# Side-chain requirements of a minibinder against a phage tail assembly chaperone-like protein

The surface covered by the binder combines strands, one face of a helix and neighbouring loops, with charged and hydrophobic side chains lying close together. It belongs to a phage tail assembly chaperone-like domain-containing protein from Pseudomonas. All structures and binding outcomes described here are computational predictions, not measurements.

Target sequence: MKKYIVFDESGALEARLLEGIHTIPVGAVPVTDELWNRTIQELDGVWKIDDNGLVIKDIPLVVIDQAALERAWRDRRIEDIKWLRERHRDEQDLQMTTTLTSSKFLELLAYMQALRDWPQSTEFPDQTERPVAPAWLTDDS

Starting minibinder, 82 residues: GFYFSMDDVRRRHRYYRRRLRRARSARRRYRIFNDFIAILYEFREEMEDNGDDDDRTRDELNDIRDDFKRALDDDYDRRRRR

Computed backbone of the complex, before any changes:
Amino acid sequence: MKKYIVFDESGALEARLLEGIHTIPVGAVPVTDELWNRTIQELDGVWKIDDNGLVIKDIPLVVIDQAALERAWRDRRIEDIKWLRERHRDEQDLQMTTTLTSSKFLELLAYMQALRDWPQSTEFPDQTERPVAPAWLTDDS
Amino acid sequence: GFYFSMDDVRRRHRYYRRRLRRARSARRRYRIFNDFIAILYEFREEMEDNGDDDDRTRDELNDIRDDFKRALDDDYDRRRRR
């Protein structure tokens, strides 16, 4: 059974048609069984025909942008808190009483490492699953 | 691999019913209907090929198709007849 796709004026998939069940209009594009099945199974984009007559899947930037935005958040968060590490090291080098206790400093280092590892997590880029900051940090957003 | 369940079919049915309600022209409604028929045909073919079809599944697919056709016909008649 031969398989066809019709596209609307914007080039987006409008209907899938089967020879033997549907009337096939002029301008319907014949497609392989593989492409036909992909258009049914793959819902993560908009199926279109381009200016060259090629059937493509236009995947919205939102999915890709979410991962990039989450990496940018992670980078910014590390940058915002790294001064605490540098201050602790300076205080140690000057033989001063440190502002953070040794226990809090270790919590800071562990949090910074969790942030560095965040993109490798199976939960990435889900914002609700971000590494949890130590409670004593005043800004963990 | 190509995989879906009757839950997937029911979700697609609800989605296509929403598209049908939003469509403003008879031509667009007919295209939505034709596309849904093609999808139901493919679901039936895949279930048969995998040996997952039974009488209950086939009856439900037929009921879904018939429900969609009634929705198409009822909307046309109301809009076109007055």
């Amino acid at each position: 059974m031969k398989k066809y796709i019709v596209f609307d004026e914007s080039g987006a998939l409008e209907a899938r048609l089967l020879e033997g069940i549907h009337t096939i209009p002029v301008g319907a594009v014949p497609v392989t069984d593989e492409l036909w099945n992909r258009t049914i199974q793959e819902l993560d984009g908009v199926w279109k025909i381009d200016d060259n007559g090629l059937v493509i899947k236009d995947i919205p930037l939102v999915v890709i942008d979410q991962a990039a935005l989450e990496r940018a958040w992670r980078d910014r968060r590390i940058e915002d808190i790294k001064w605490l590490r540098e201050r602790h090291r300076d205080e140690q080098d000057l033989q001063m009483t440190t502002t953070l206790t040794s226990s809090k400093f270790l919590e800071l280092l562990a949090y910074m490492q969790a942030l560095r590892d965040w993109p490798q997590s199976t939960e990435f880029p889900d914002q609700t699953e971000r590494p949890v900051a130590p409670a004593w940090l005043t800004d963990d957003s | 691999g190509f995989y879906f369940s009757m839950d997937d079919v029911r979700r697609r049915h609800r989605y296509y019913r929403r598209r049908l309600r939003r469509a403003r022209s008879a031509r667009r409604r007919y295209r939505i209907f034709n596309d849904f028929i093609a999808i139901l045909y493919e679901f039936r073919e895949e279930m048969e090929d995998n040996g997952d079809d039974d009488d209950r599944t086939r009856d439900e697919l037929n009921d879904i198709r018939d429900d969609f056709k009634r929705a198409l016909d009822d909307d046309y008649d109301r809009r076109r007849r007055r």

The binder's second helix lies across this surface, running from target E14 and H22, past R16, to W36 and I40. Its first helix and N-terminal loop supply further contacts. Each trial changes the binder and is compared with the incumbent, the best design up to that point.

## 1. Positions 43 and 46

Changing F to E at position 43 and E to R at position 46 gives a design that ranks worse. Binder F43 only grazes target I40, E43 makes no lasting contact, and R46 merely brushes target Q41. Elsewhere, binder R12 and I39 lose their packing against target L43 and R16, respectively, so the cost may be indirect.

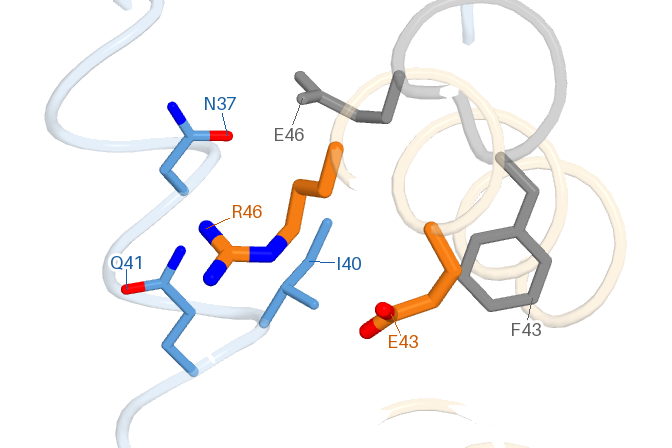
F to E at position 43 and E to R at position 46 near target N37, I40 and Q41, with old side chains gray, new ones orange and target residues blue. Each close-up shows one of several predicted models, with close polar atoms joined by dashes; only those that persist from model to model count as bonds in the text.

## 2. Positions 2 and 12

Together, F to I at position 2 and R to G at position 12 are predicted to impair binding severely. In the incumbent, loop residue F2 rests on target Q41, while R12, in the first helix, hydrogen-bonds to the backbone of target I40 and leans on L43. The variant cannot be placed reliably. Glycine removes that bonding side chain and may also loosen the helix, although the two changes are not separated here.

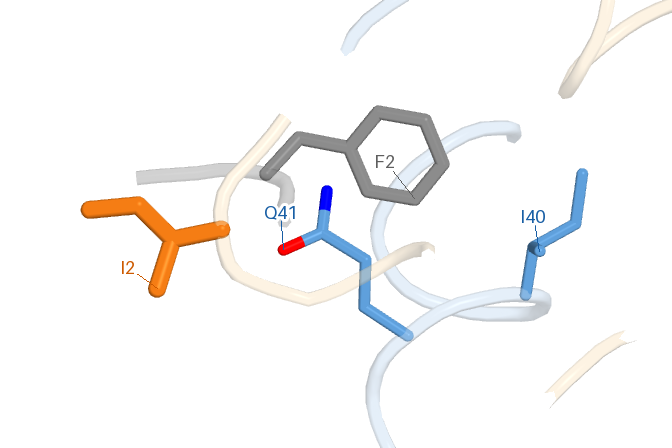
F to I at position 2, overlaid on the earlier pose beside target I40 and Q41.

## 3. Positions 31 and 42

With R to K at position 31 and E to K at position 42, the design ranks far worse. Binder R31 forms a salt bridge with target E14, and E42 pairs with target K3 while hydrogen-bonding to W36. No dependable complex emerges for the variant. Lysine keeps the charge at 31 but reverses it at 42, plausibly repelling K3.

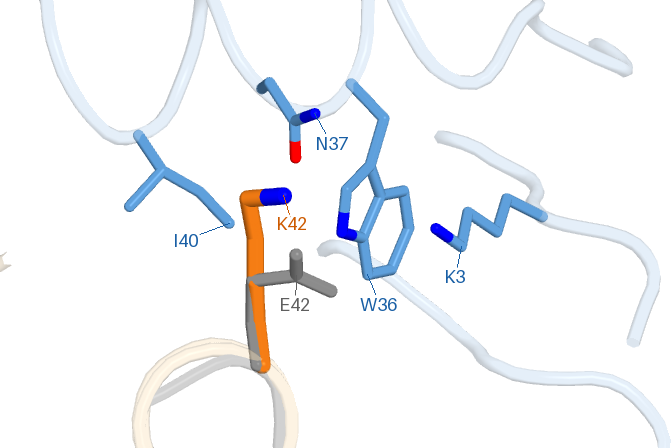
E to K at position 42, overlaid on the earlier pose near target K3, W36 and I40.

## 4. Position 35

The single change of D to I at position 35 ranks far worse. Binder D35 sits against target A15 and holds R16 through both a backbone hydrogen bond and a salt bridge. An isoleucine side chain can form neither, which probably explains why the binder's placement becomes uncertain.

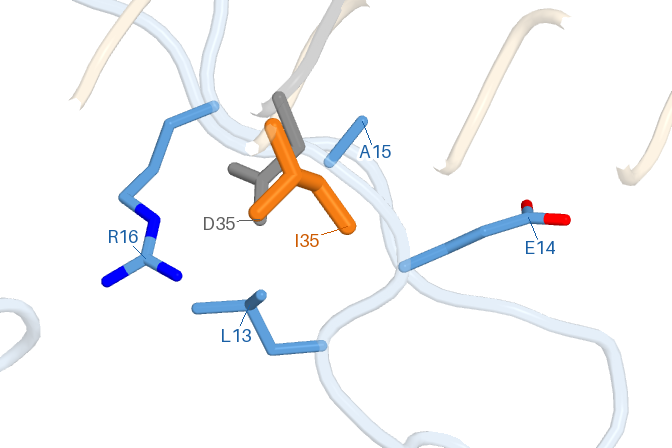
D to I at position 35, superimposed on the earlier pose beside target A15 and R16.

## 5. Position 42

Changing E to F at position 42 is predicted to improve binding, and this design becomes the incumbent. The glutamate's bonds to target K3 and W36 give way to a ring lying against N37, I40 and Q41, while binder I39 moves its contact from target R16 to I40. This helical face appears to reward broad packing more than those polar bonds.

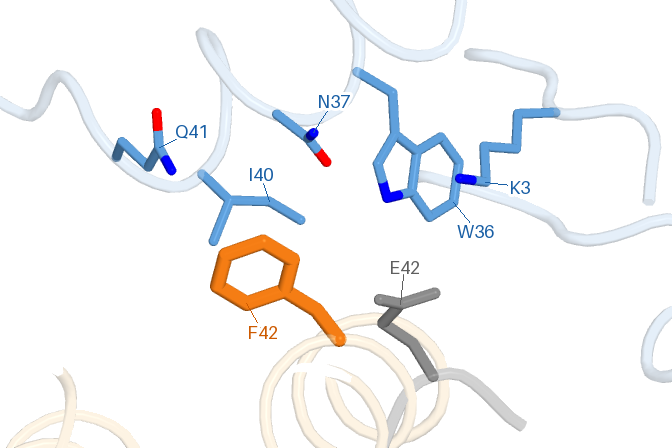
E to F at position 42 among target K3, W36, N37, I40 and Q41.

## 6. Positions 34 and 43

The ranking hardly moves with N to E at position 34 and F to Y at position 43, so the incumbent stays. Residue 34 adds a contact with target L17 and keeps its hydrogen bond to H22, which uses the binder's backbone and so needs no particular side chain. Neither ring at 43 engages the target steadily.

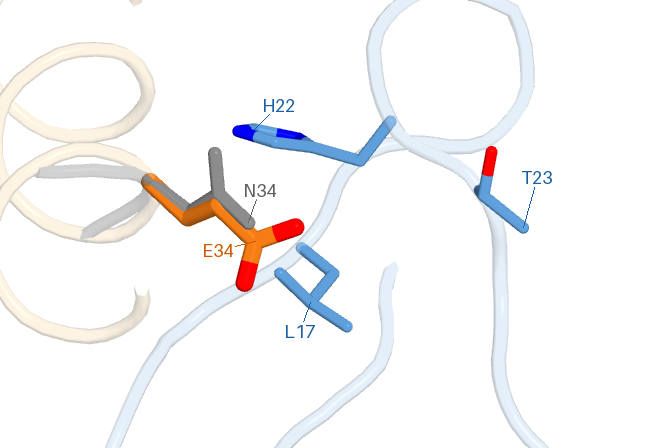
N to E at position 34 beside target L17, H22 and T23.

## 7. Positions 39 and 41

A design carrying I to L at position 39 and Y to R at position 41 ranks far worse. Binder I39 touches target I40, and Y41 lies on a hydrophobic patch formed by target M1, L18 and I21. The variant has no trustworthy bound arrangement. Putting a charge on that patch is the likelier cause, though the leucine may contribute.

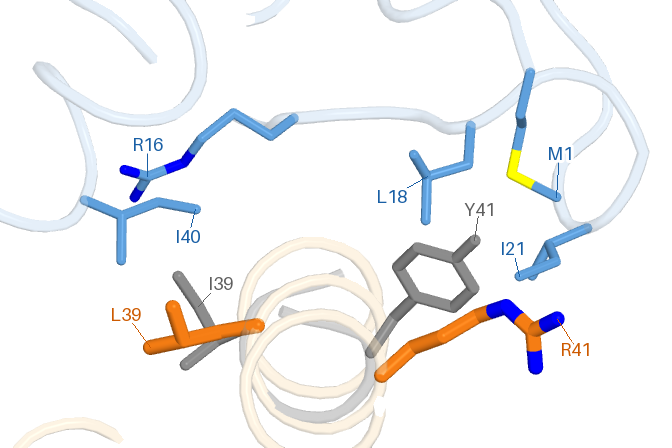
I to L at position 39 and Y to R at position 41, overlaid on the earlier pose near target M1, L18, I21 and I40.

## 8. Positions 34 and 39

Predicted binding is essentially unchanged by N to Q at position 34 with I to V at position 39, and neither is kept. Q34 preserves the backbone bond to target H22 and reaches L17. The shorter V39 only skims target R16 and I40, suggesting that close packing here is dispensable.

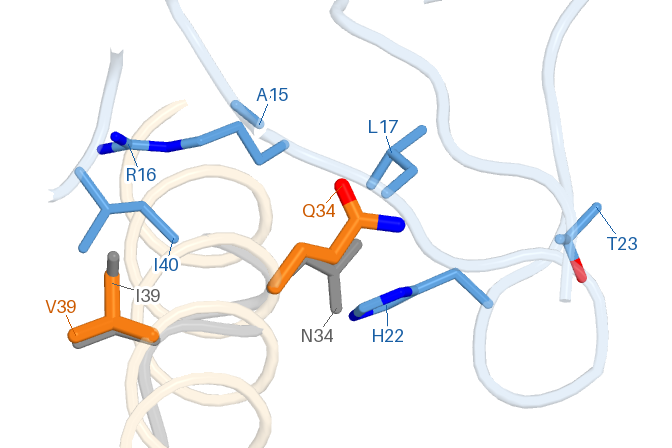
N to Q at position 34 and I to V at position 39 near target R16, L17, H22 and I40.

## 9. Position 35

Changing D to Q at position 35 is predicted to impair binding sharply, leaving no reliable complex. Glutamine can hydrogen-bond, but it is longer and has no charge to pair with target R16. Polarity alone seems insufficient.

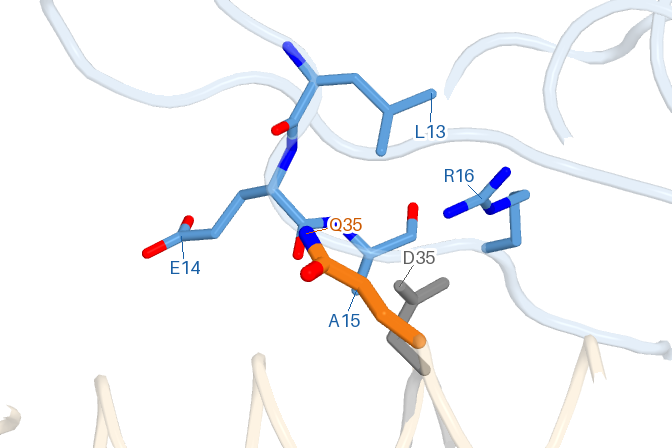
D to Q at position 35, laid over the earlier pose beside target A15 and R16.

## 10. Position 12

On its own, R to N at position 12 ranks far worse. The incumbent's arginine bonds to the backbone of target I40 and lies along I40 and L43, whereas the variant finds no well-defined placement. Like glycine, asparagine is presumably too short to span the gap.

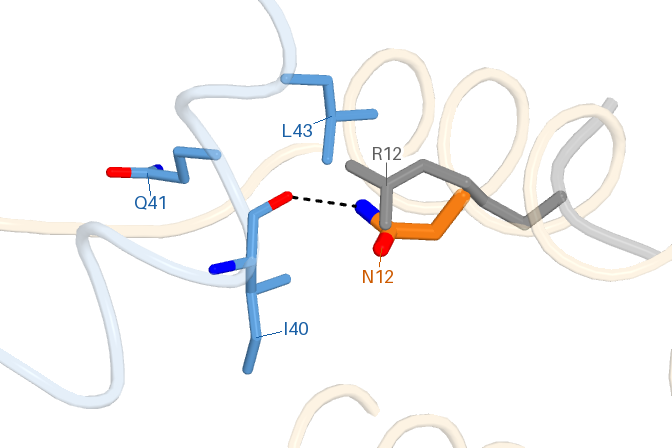
R to N at position 12 near target I40, Q41 and L43.

## 11. Positions 31 and 38

The combination of R to Y at position 31 and A to S at position 38 ranks better, and both join F42 in the incumbent. Y31 gives up the salt bridge to target E14 but still covers E14 and A15 and extends to V6. S38 retains contact with target R16 and W36 while adding a hydrogen bond to the R16 backbone. The gain could come from the wider hydrophobic contact, the new bond or both.

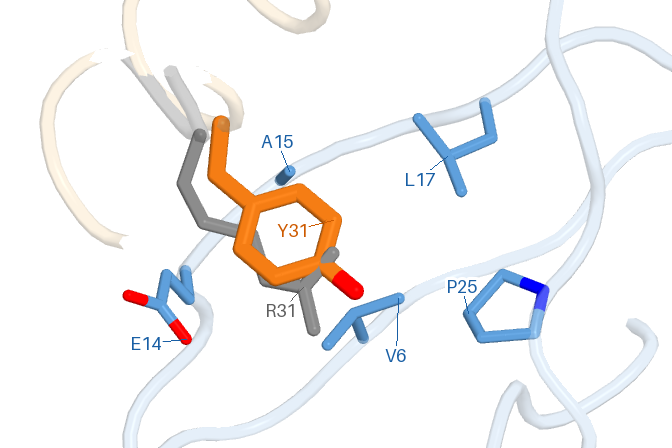
R to Y at position 31 beside target V6, E14 and A15.

## 12. Position 35

With D to E at position 35, the design ranks far worse and cannot be positioned with confidence. The charge is preserved, but the side chain is one methylene longer. Taken with isoleucine and glutamine, this suggests that engaging target R16 requires a carboxylate at aspartate's reach.

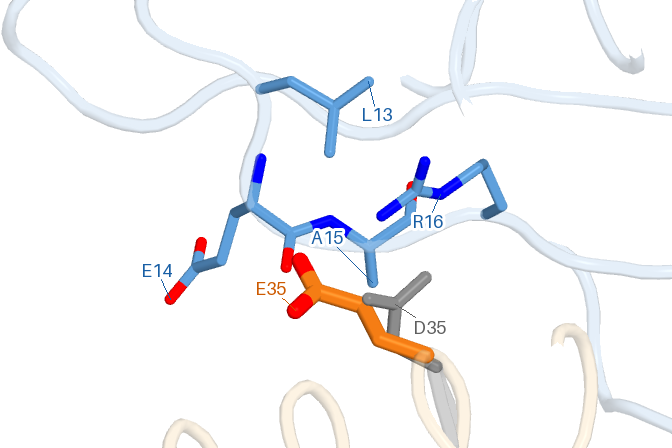
D to E at position 35, overlaid on the earlier pose beside target A15 and R16.

## 13. Position 42

Changing F to W at position 42 is predicted to impair binding. The incumbent's phenylalanine nestles against target W36, N37, I40 and Q41. Tryptophan gains a hydrogen bond to N37 but packs against only I40 and Q41, and binder I39 loses its contact with I40. The larger ring apparently fits less well.

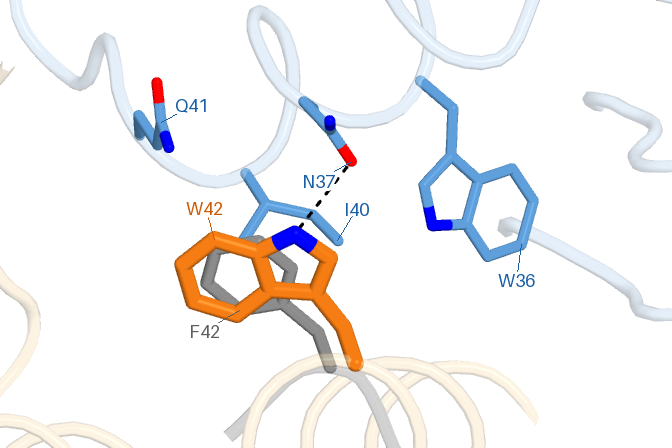
F to W at position 42 among target W36, N37, I40 and Q41.

## 14. Position 3

The change of Y to R at position 3 leaves the ranking about level and is not adopted. Neither side chain at this loop position makes a persistent contact with the target, consistent with its indifference.

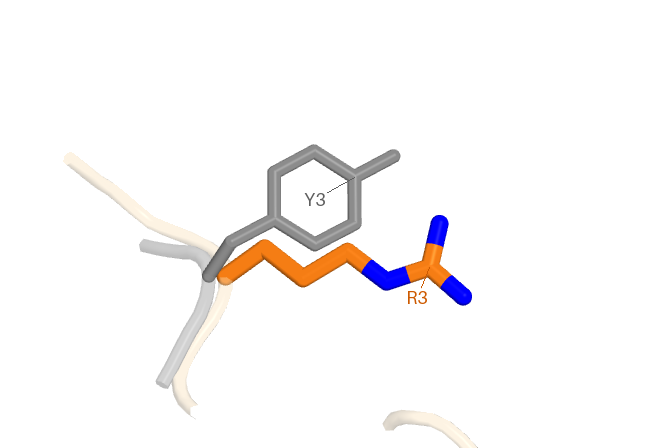
Y to R at position 3, with no target residue near enough to draw.

## 15. Positions 34 and 37

Little difference in rank follows N to S at position 34 and I to V at position 37, so the incumbent stands. S34 stops packing against target L17 and H22 but keeps the backbone hydrogen bond, and V37 touches H22 as isoleucine does. Side-chain bulk seems to matter little here.

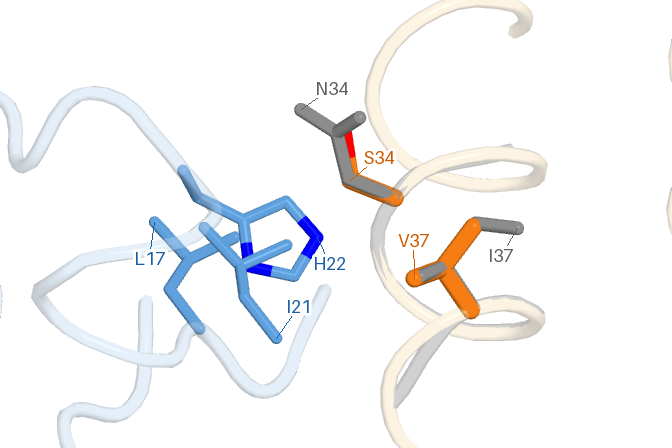
N to S at position 34 and I to V at position 37 near target L17, I21 and H22.

## 16. Positions 38 and 39

Pairing S to A at position 38 with I to T at position 39 ranks worse. A38 still meets target R16 and W36 but lacks the bond to the R16 backbone. T39 leaves target I40 and only grazes R16, while binder R12 gains packing against I40. The result fits a useful serine hydroxyl, but the more polar threonine may share responsibility.

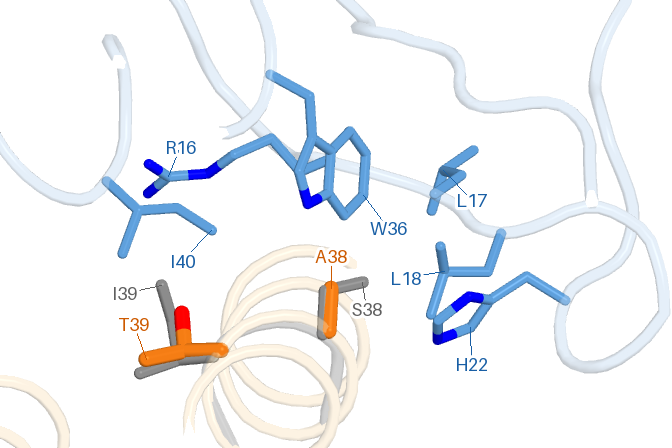
S to A at position 38 and I to T at position 39 near target R16, W36 and I40.

## 17. Position 2

Changing F to L at position 2 has no appreciable effect on predicted binding and is not retained. In this incumbent F2 has no stable contact with the target, and L2 scarcely reaches target Q41, so little appears to be at stake.

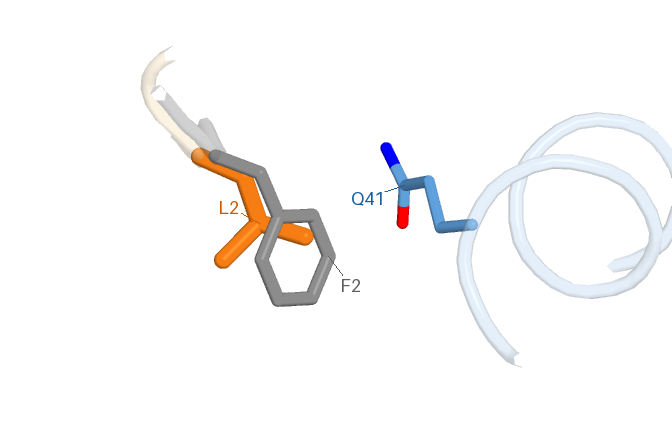
F to L at position 2 near target Q41.

## 18. Positions 28 and 34

The design with R to E at position 28 and N to K at position 34 ranks far worse. The binder shifts on the target and residue 28 loses a faint contact with target E14, yet K34 keeps the contacts with L17 and H22. These small differences do not explain so large a drop; repulsion between binder E28 and target E14 is one possibility.

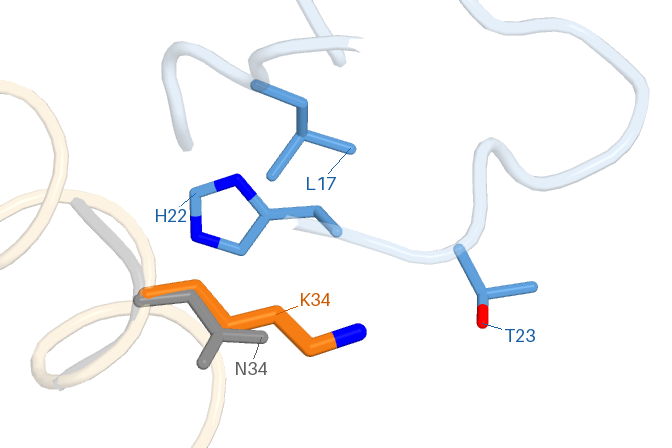
N to K at position 34 near target L17, H22 and T23, with the old binder laid onto the new pose.

## The best design and the target's preferences

The best design carries three changes: R to Y at position 31, A to S at position 38 and E to F at position 42. It ranks far better than the start, and its interface is predicted with confidence.

Final sequence: GFYFSMDDVRRRHRYYRRRLRRARSARRRYYIFNDFISILYFFREEMEDNGDDDDRTRDELNDIRDDFKRALDDDYDRRRRR

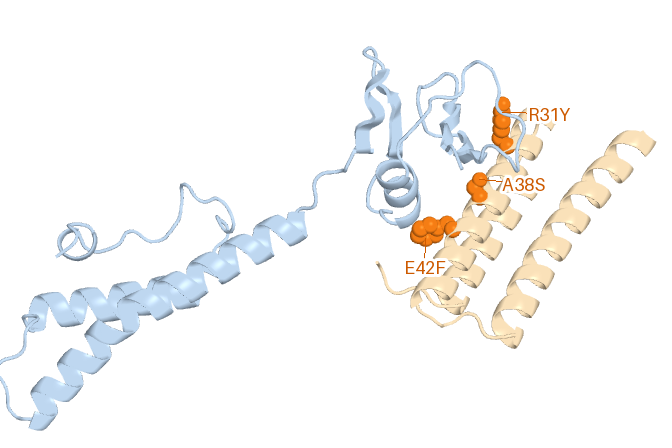
The final complex, with the target pale blue, the binder pale orange and side chains that differ from the start as orange spheres.

The predictions favor a binder that hydrogen-bonds to the target's backbone and surrounds those bonds with aromatic packing. Aspartate at 35 engages target R16, and a long arginine at 12 reaches the backbone of I40. Phenylalanine at 42 suits the target helix better than glutamate or tryptophan. Tyrosine at 31 and serine at 38 are favored as a pair, and tyrosine at 41 appears to suit the hydrophobic patch around target L18, although that evidence also comes from a double change.

Binder positions 2 and 3 tolerate the changes tried, 37 and 39 accept valine, and 34 accepts glutamate, glutamine or serine. The predictions argue most directly against altering the length or charge of D35, shortening R12 or enlarging F42. Paired changes also counsel caution over positive charge at 34, 41 or 42, negative charge at 28 or 43, and threonine at 39.